# Swapping side chains on a nanobody against a DUF6886 protein

The target is a DUF6886 family protein from Phenylobacterium.

Target sequence: MRPRLFHVSEDSTIARFEPRPVPSPDSGIAGLAVWAVAESYLPNYLLPRDCPRVCFRAGPNTSRLDRDRFLGAADRIVAFEAAWLDRVRAVKLALYGMPGDVFEEVLPHAGYWISRRTLEPSGVGIVDDALSTIVMSGTEVRILQDFWTLSDAVAASTMQFSIIRKRGAQSRRG

Starting nanobody, numbered sequentially along the chain: EVQLVESGGGLVQAGGSLRLSCVASGITSSTSSTAWYRQPPGNERDWVATIYPRAQLYADSVKGRFTVSRDNAKNTLYLQMNSLEPEDTATYYCWDSDRKIWGQGTLVTVSS

Predicted starting complex, target first:
């Protein structure tokens, strides 16, 4: 029943993962941790580290109206700014398989799992074509001229969502 | 209903090669990972390799010797095994993580 867990990094040379402080004012996660994400959330992370992104899907509380408004026929969306397109196309990511037995789920709606132990990955692979990998995982990619219109609308909706690295998005100015 | 059928196992001399196939039948529109595991005689199943869309992961014991690949048009997962060693002797299984099903297995015996 445990999902396959992954850690994504631009550093392909990690032999050991050491627990690090968790930035966590609203999560209840304290102390040092190693992060992993469940396979179904992996597409949210197949982008350059600093790339701002809006990720969403239908969750248990998503209204039919919001599902129709935001998803259409898609199951999952990952959206990022057009300014990042060349970097997304060029990025090389290491995809680390993580030993599930030492992890616990902490944010089910976000697919986040943590471990308190120093650990070695169970395997590693390279993603050379992030865009194709996201799409082939069953995730629709949206390339945005304006991050904030979609980000604000999704955050005010009943969608299940993650908005990652939003501080790096282009300014709201018109 | 989805079924996984492995084939390609057999007896091979140390240093030799084999190619295993895992054919998925039924409704198999999957976008998640599929994996190879192996069960040595008298032991638990061990993970061998995983294929995620456009990415492949390997256990340290097989890295550099085994290659996993997929032909989506045929719904077939492959495991190319080179430089086989006696410790690679095992029943090899494929696993579909979305459907949580195993294949029946195919026996690989590597003799010295």
């Amino acid at each position: 029943m445990r999902p396959r867990l992954f850690h994504v990094s631009e550093d392909s040379t990690i032999a050991r993962f050491e627990p690090r402080p968790v930035p966590s004012p609203d999560s209840g996660i304290a102390g040092l941790a190693v992060w992993a994400v469940a396979e179904s959330y992996l597409p949210n992370y197949l982008l350059p580290r600093d790339c701002p992104r809006v990720c969403f899907r239908a969750g248990p509380n998503t209204s039919r109206l919001d599902r129709d408004r935001f998803l259409g026929a898609a199951d999952r969306i990952v959206a990022f700014e057009a300014a990042w397109l060349d970097r997304v196309r060029a990025v090389k990511l290491a995809l680390y398989g993580m030993p599930g037995d030492v992890f616990e789920e902490v944010l089910p709606h976000a697919g986040y799992w943590i471990s308190r132990r120093t650990l070695e990955p169970s395997g590693v692979g390279i993603v050379d074509d992030a865009l194709s990998t996201i799409v082939m995982s069953g995730t629709e990619v949206r390339i945005l001229q304006d991050f904030w219109t979609l980000s604000d609308a999704v955050a005010a909706s009943t969608m299940q969502f993650s908005i990652i690295r939003k501080r790096g998005a282009q300014s709201r100015r018109g | 209903e989805v079924q996984l059928v492995e084939s390609g196992g057999g007896l091979v001399q140390a240093g030799g090669s084999l190619r295993l196939s895992c054919v998925a039948s039924g409704i198999t529109s999957s976008t998640s990972s599929t994996a190879w595991y192996r069960q040595p005689p008298g032991n638990e199943r061990d993970w061998v390799a995983t294929i995620y869309p456009r990415a492949q992961l390997y256990a340290d014991s097989v890295k550099g010797r085994f290659t996993v690949s997929r032909d989506n048009a045929k719904n077939t997962l492959y495991l190319q095994m080179n430089s086989l060693e006696p410790e690679d002797t095992a029943t090899y299984y494929c696993w579909d993580s979305d459907r949580k099903i195993w294949g029946q297995g195919t026996l690989v015996t590597v003799s010295s």

Every structure and outcome here comes from computation, not from a laboratory measurement.

## 1. What does Q56T do in CDR2?

Result: Q56T is expected to hurt badly. The binder's Gln56 only grazes target Val124 and Gly125, yet with threonine no reliable binding pose emerges. Such faint contacts do not explain the loss. The starting sequence remains the working design.

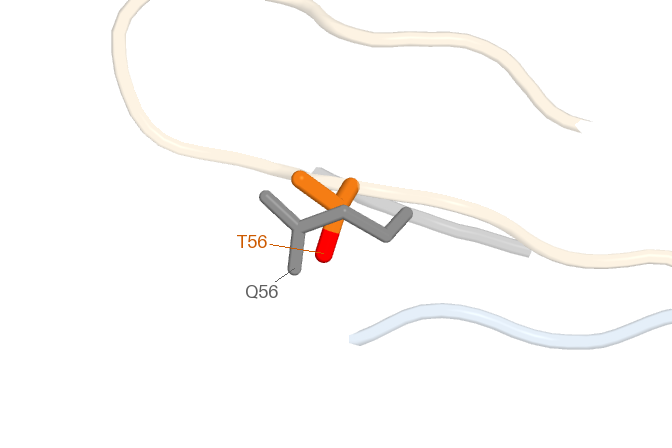
Q56T, with the old side chain gray and the new one orange; target residues, blue in close-ups, are too distant to appear. Here and below, any dashes link polar atoms that lie close in one sampled model; only those that persist from model to model count as bonds in the text.

## 2. How does P53S fare in CDR2?

Result: The P53S variant is predicted to bind much more tightly and becomes the working design. Proline rested against target Met136. Serine keeps that contact, adds Thr133 and Ser137 on the same helix, and hydrogen-bonds to the Thr133 backbone. Proline cannot donate such a bond, which may explain the gain. Nearby, binder Ser32 and Tyr52 also reach target Ser137.

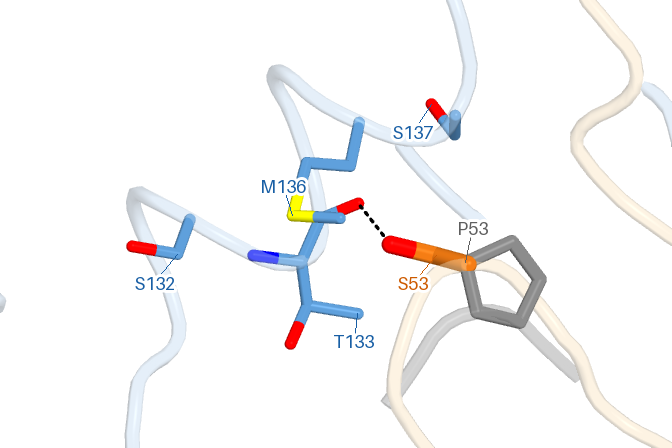
P53S beside target Ser132, Thr133, Met136 and Ser137.

## 3. What about S53M at the same position?

Result: S53M is expected to hurt considerably. Methionine touches the same three target residues but loses the backbone hydrogen bond, and the neighboring contacts gained in round 2 disappear. This suggests that a small hydrogen-bond donor suits the helix better than nonpolar bulk. The binder keeps Ser53.

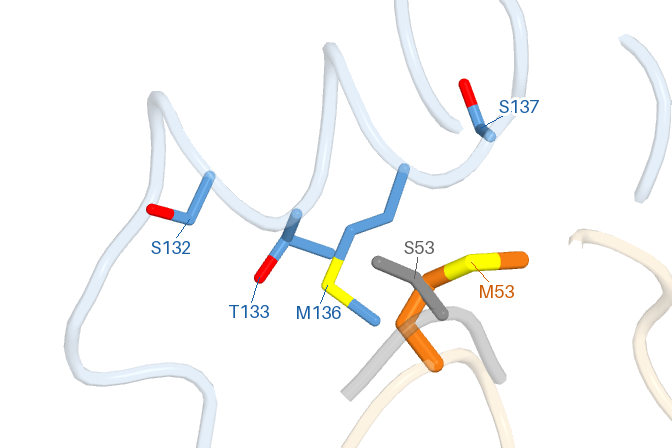
S53M with target Ser132, Thr133, Met136 and Ser137.

## 4. What happens with S33A in CDR1?

Result: Much weaker binding is predicted for S33A, so serine stays. Its hydroxyl hydrogen-bonds to target Glu39, whereas alanine makes no lasting contact. Binder Ser97 in CDR3 loses its own bond to Glu39 too, so one swap appears to cost that carboxylate two partners.

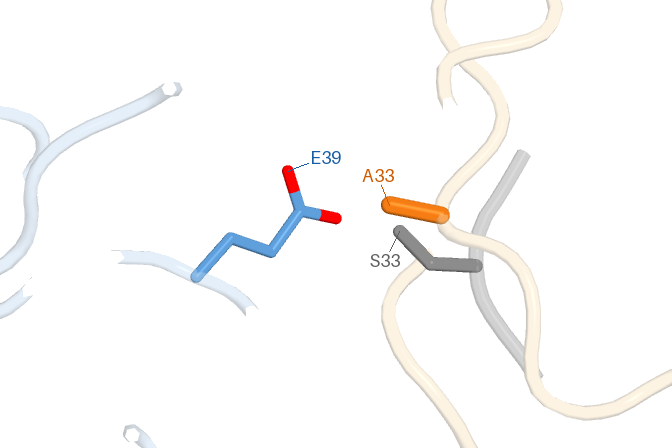
S33A next to target Glu39.

## 5. How does Y52F play out in CDR2?

Result: Y52F is expected to make little difference. Phenylalanine retains tyrosine's contacts with target Glu39, Leu42, Thr133 and Ser137 and adds Pro43. The ring seems to matter more than the hydroxyl. The working design keeps Tyr52.

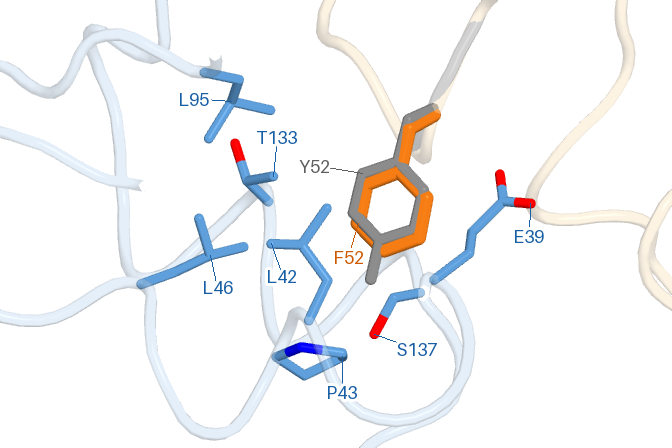
Y52F among target Glu39, Leu42, Pro43, Thr133 and Ser137.

## 6. What does Y52F/S53E/Q56H do to CDR2?

Result: Y52F/S53E/Q56H is predicted to bind far more weakly and is set aside. No dependable pose is found. Glutamate puts a longer, charged side chain where serine bonded to the backbone of target Thr133. That is a plausible cause, but this round cannot separate the three swaps.

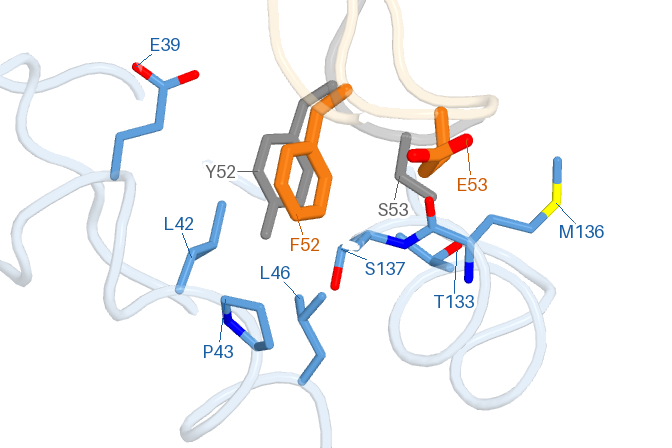
Y52F and S53E near target Glu39, Leu42, Thr133, Met136 and Ser137.

## 7. Where does S32M in CDR1 lead?

Result: S32M is expected to hurt, and serine is retained. Methionine keeps serine's contact with target Ser137 and adds Thr133. However, binder Ser53 trades its bond to the backbone of target Thr133 for one to the side chain, and leaves target Met136. The added bulk may disturb a neighbor's fit.

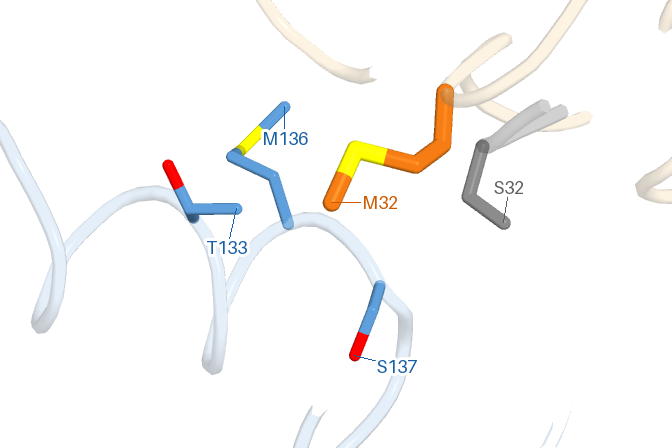
S32M alongside target Thr133, Met136 and Ser137.

## 8. What is the effect of R54G in CDR2?

Result: Predicted binding is far weaker with R54G. Arginine forms a salt bridge with target Asp129, hydrogen-bonds to Ser132 and lies against Thr133 and Met136. With glycine, the binder cannot be placed reliably, perhaps because those contacts vanish and the loop loosens. Arginine stays.

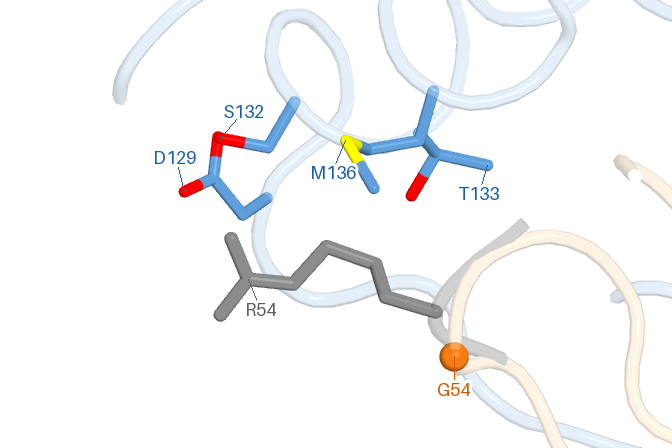
R54G with target Asp129, Ser132, Thr133 and Met136.

## 9. How does CDR1 respond to S33R?

Result: S33R is expected to hurt severely and is dropped. Arginine could in principle pair with target Glu39, serine's hydrogen-bond partner, but no convincing complex emerges. Together with the alanine result, this suggests the position needs a side chain that is both small and polar.

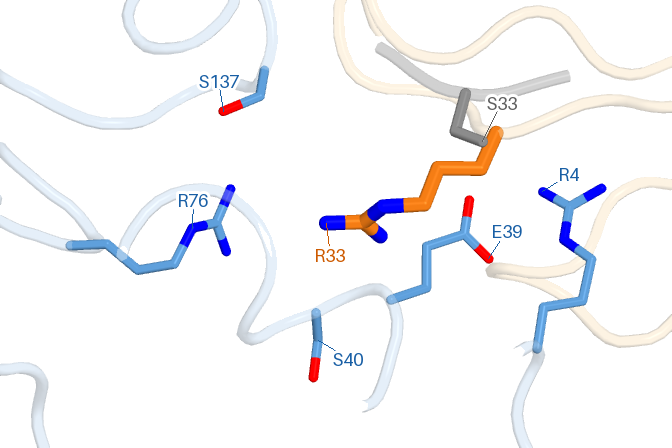
S33R near target Arg4, Glu39, Ser40, Arg76 and Ser137.

## 10. What comes of A55L in CDR2?

Result: A55L leaves predicted binding about the same. Alanine brushes target Ile126 and Val127, while leucine leans on Thr133. Meanwhile, binder Tyr52 loses target Thr133 and binder Leu57 loses target Leu95, so gains and losses may cancel. Alanine remains in the working design.

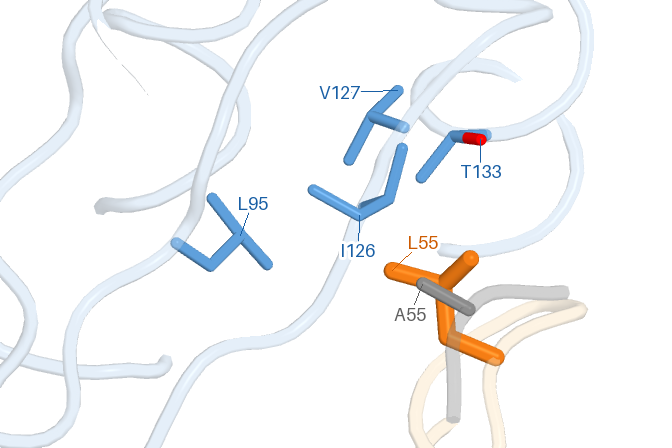
A55L among target Leu95, Ile126, Val127 and Thr133.

## 11. What does Y52L change in CDR2?

Result: The Y52L variant is predicted to bind much more weakly, so tyrosine stays. Its ring spans target Glu39, Leu42, Thr133 and Ser137, while leucine yields no trustworthy pose. Since phenylalanine was tolerated, a broad aromatic face probably offers something that hydrophobicity alone cannot.

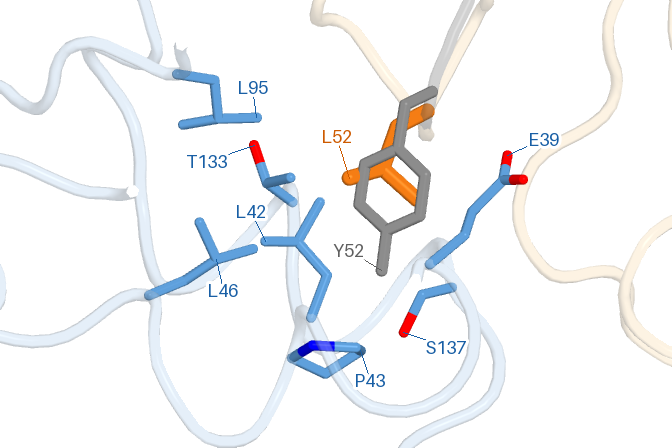
Y52L with target Glu39, Leu42, Thr133 and Ser137.

## 12. How does A55V fare in CDR2?

Result: A55V is expected to help and joins the working design. Where alanine made only glancing contact, valine nestles against target Leu95, Gly125, Ile126 and Val127. Its compact branch seems to fit this nonpolar strand surface, whereas the longer leucine reached toward the helix without benefit.

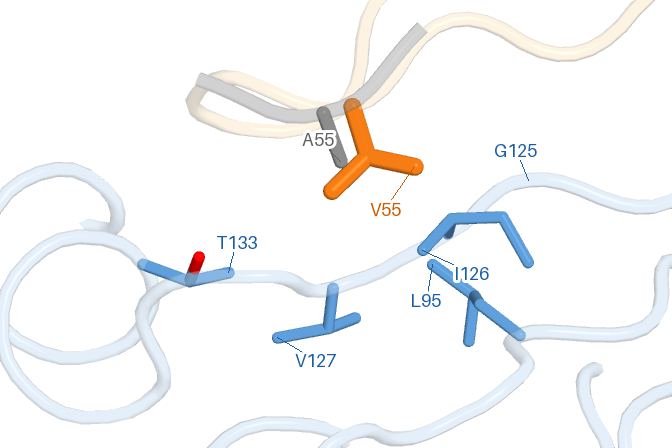
A55V beside target Leu95, Gly125, Ile126 and Val127.

## 13. What does S32H/T34D/Y52W do across CDR1 and CDR2?

Result: Weaker binding is predicted for S32H/T34D/Y52W, and none of the swaps is kept. Binder His32 adds a hydrogen bond to the backbone of target Met136. Tryptophan extends beyond tyrosine's contacts with target Glu39 and Leu42 to residues including Leu46 and Leu95. Binder Asp34 has no stable partner, where threonine skimmed target Arg4. The richer contacts do not explain the decline, and no single swap can be blamed.

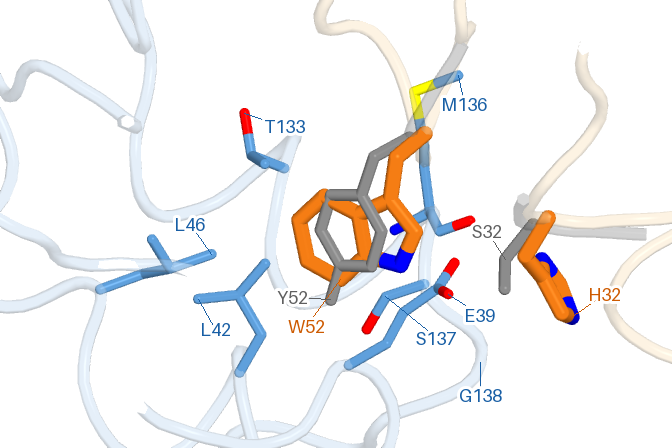
S32H and Y52W near target Glu39, Leu42, Leu46, Met136 and Ser137.

## 14. What happens with Y58L in CDR2?

Result: Y58L is expected to hurt, leaving the working design unchanged. Tyrosine lightly touches target Ser122 and Gly123, and leucine sits just as loosely by Gly123 and Val124. Binder Ser32 also loses target Ser137, but these shifts offer no clear explanation.

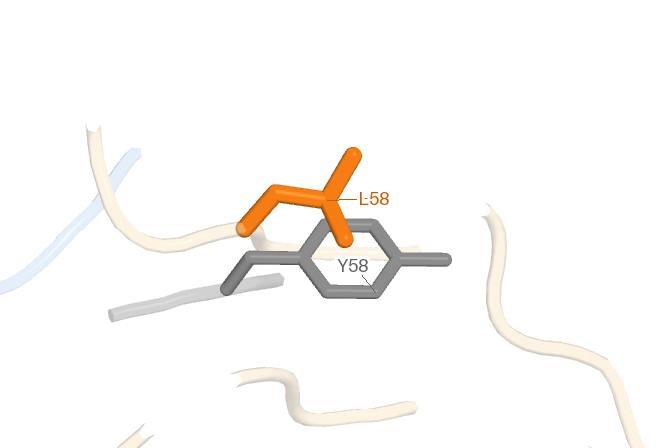
Y58L, with no target residue near enough to be drawn.

## 15. How does Q56T/L57V/Y58H play out in CDR2?

Result: Q56T/L57V/Y58H is predicted to bind more tightly and becomes the working design. Binder Val57 keeps leucine's contacts with target Leu95 and Val124, giving up Phe6 for Gly123. Binder Thr56 and His58 stay peripheral, like their predecessors.

Elsewhere, framework Asp60 gains a backbone-to-backbone hydrogen bond with target Ser122, while binder Thr50 lets go of target Arg4. The segment may settle differently along the target strand, though no swap can take individual credit. Q56T alone was strongly unfavorable in round 1, so its effect may depend on its neighbors.

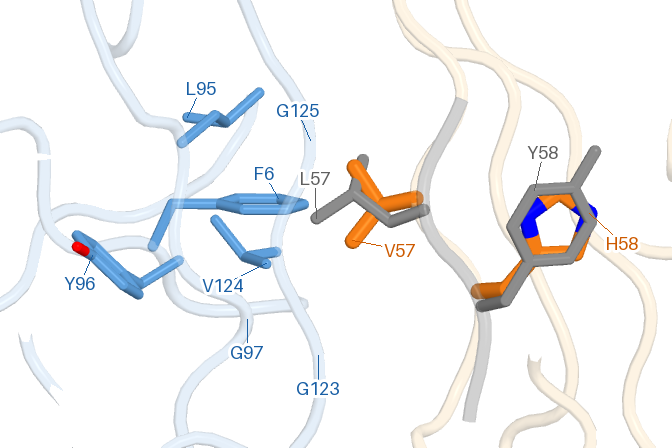
L57V and Y58H with target Phe6, Leu95, Gly123 and Val124.

## What this target wants from a binder

The best design carries P53S/A55V/Q56T/L57V/Y58H and is predicted to bind far more tightly than the start, with a confidently modelled interface.

Final sequence: EVQLVESGGGLVQAGGSLRLSCVASGITSSTSSTAWYRQPPGNERDWVATIYSRVTVHADSVKGRFTVSRDNAKNTLYLQMNSLEPEDTATYYCWDSDRKIWGQGTLVTVSS

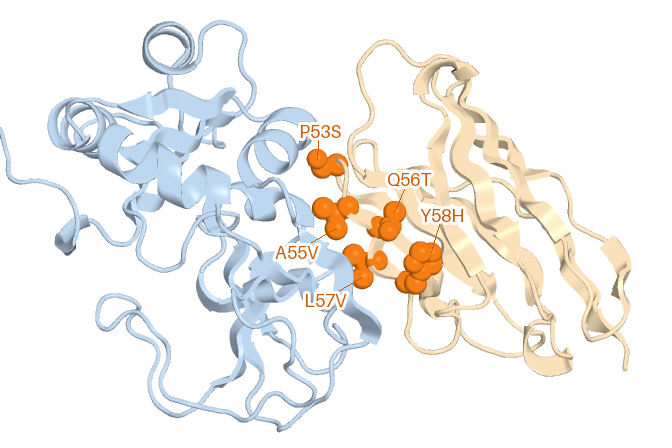
The final complex, with the target pale blue, the binder pale orange and the changed side chains as orange spheres.

The predictions favor an interface led by CDR2. Against the target's helices, they prefer tyrosine or phenylalanine at binder position 52, a serine at 53 that bonds to the backbone of target Thr133, and arginine at 54. Along the target's strands, they favor compact, nonpolar valine at binder position 55. Valine also suits 57, though it was tried only alongside threonine at 56 and histidine at 58.

Around this core, binder Ser33 and Ser97 supply hydrogen bonds to target Glu39, and binder Ser32 rests on target Ser137. Binder Trp47 and Asp60 meet target Ser122, while binder Tyr37, Trp95 and Trp102 surround target Met1.

On the binder, the predictions argue against long side chains at 32, 33 and 53, and against removing the hydroxyl at 33, the ring at 52 or 58, or the arginine at 54. They favor side chains that fit and preserve their neighbors' hydrogen bonds over those that simply touch more of the target.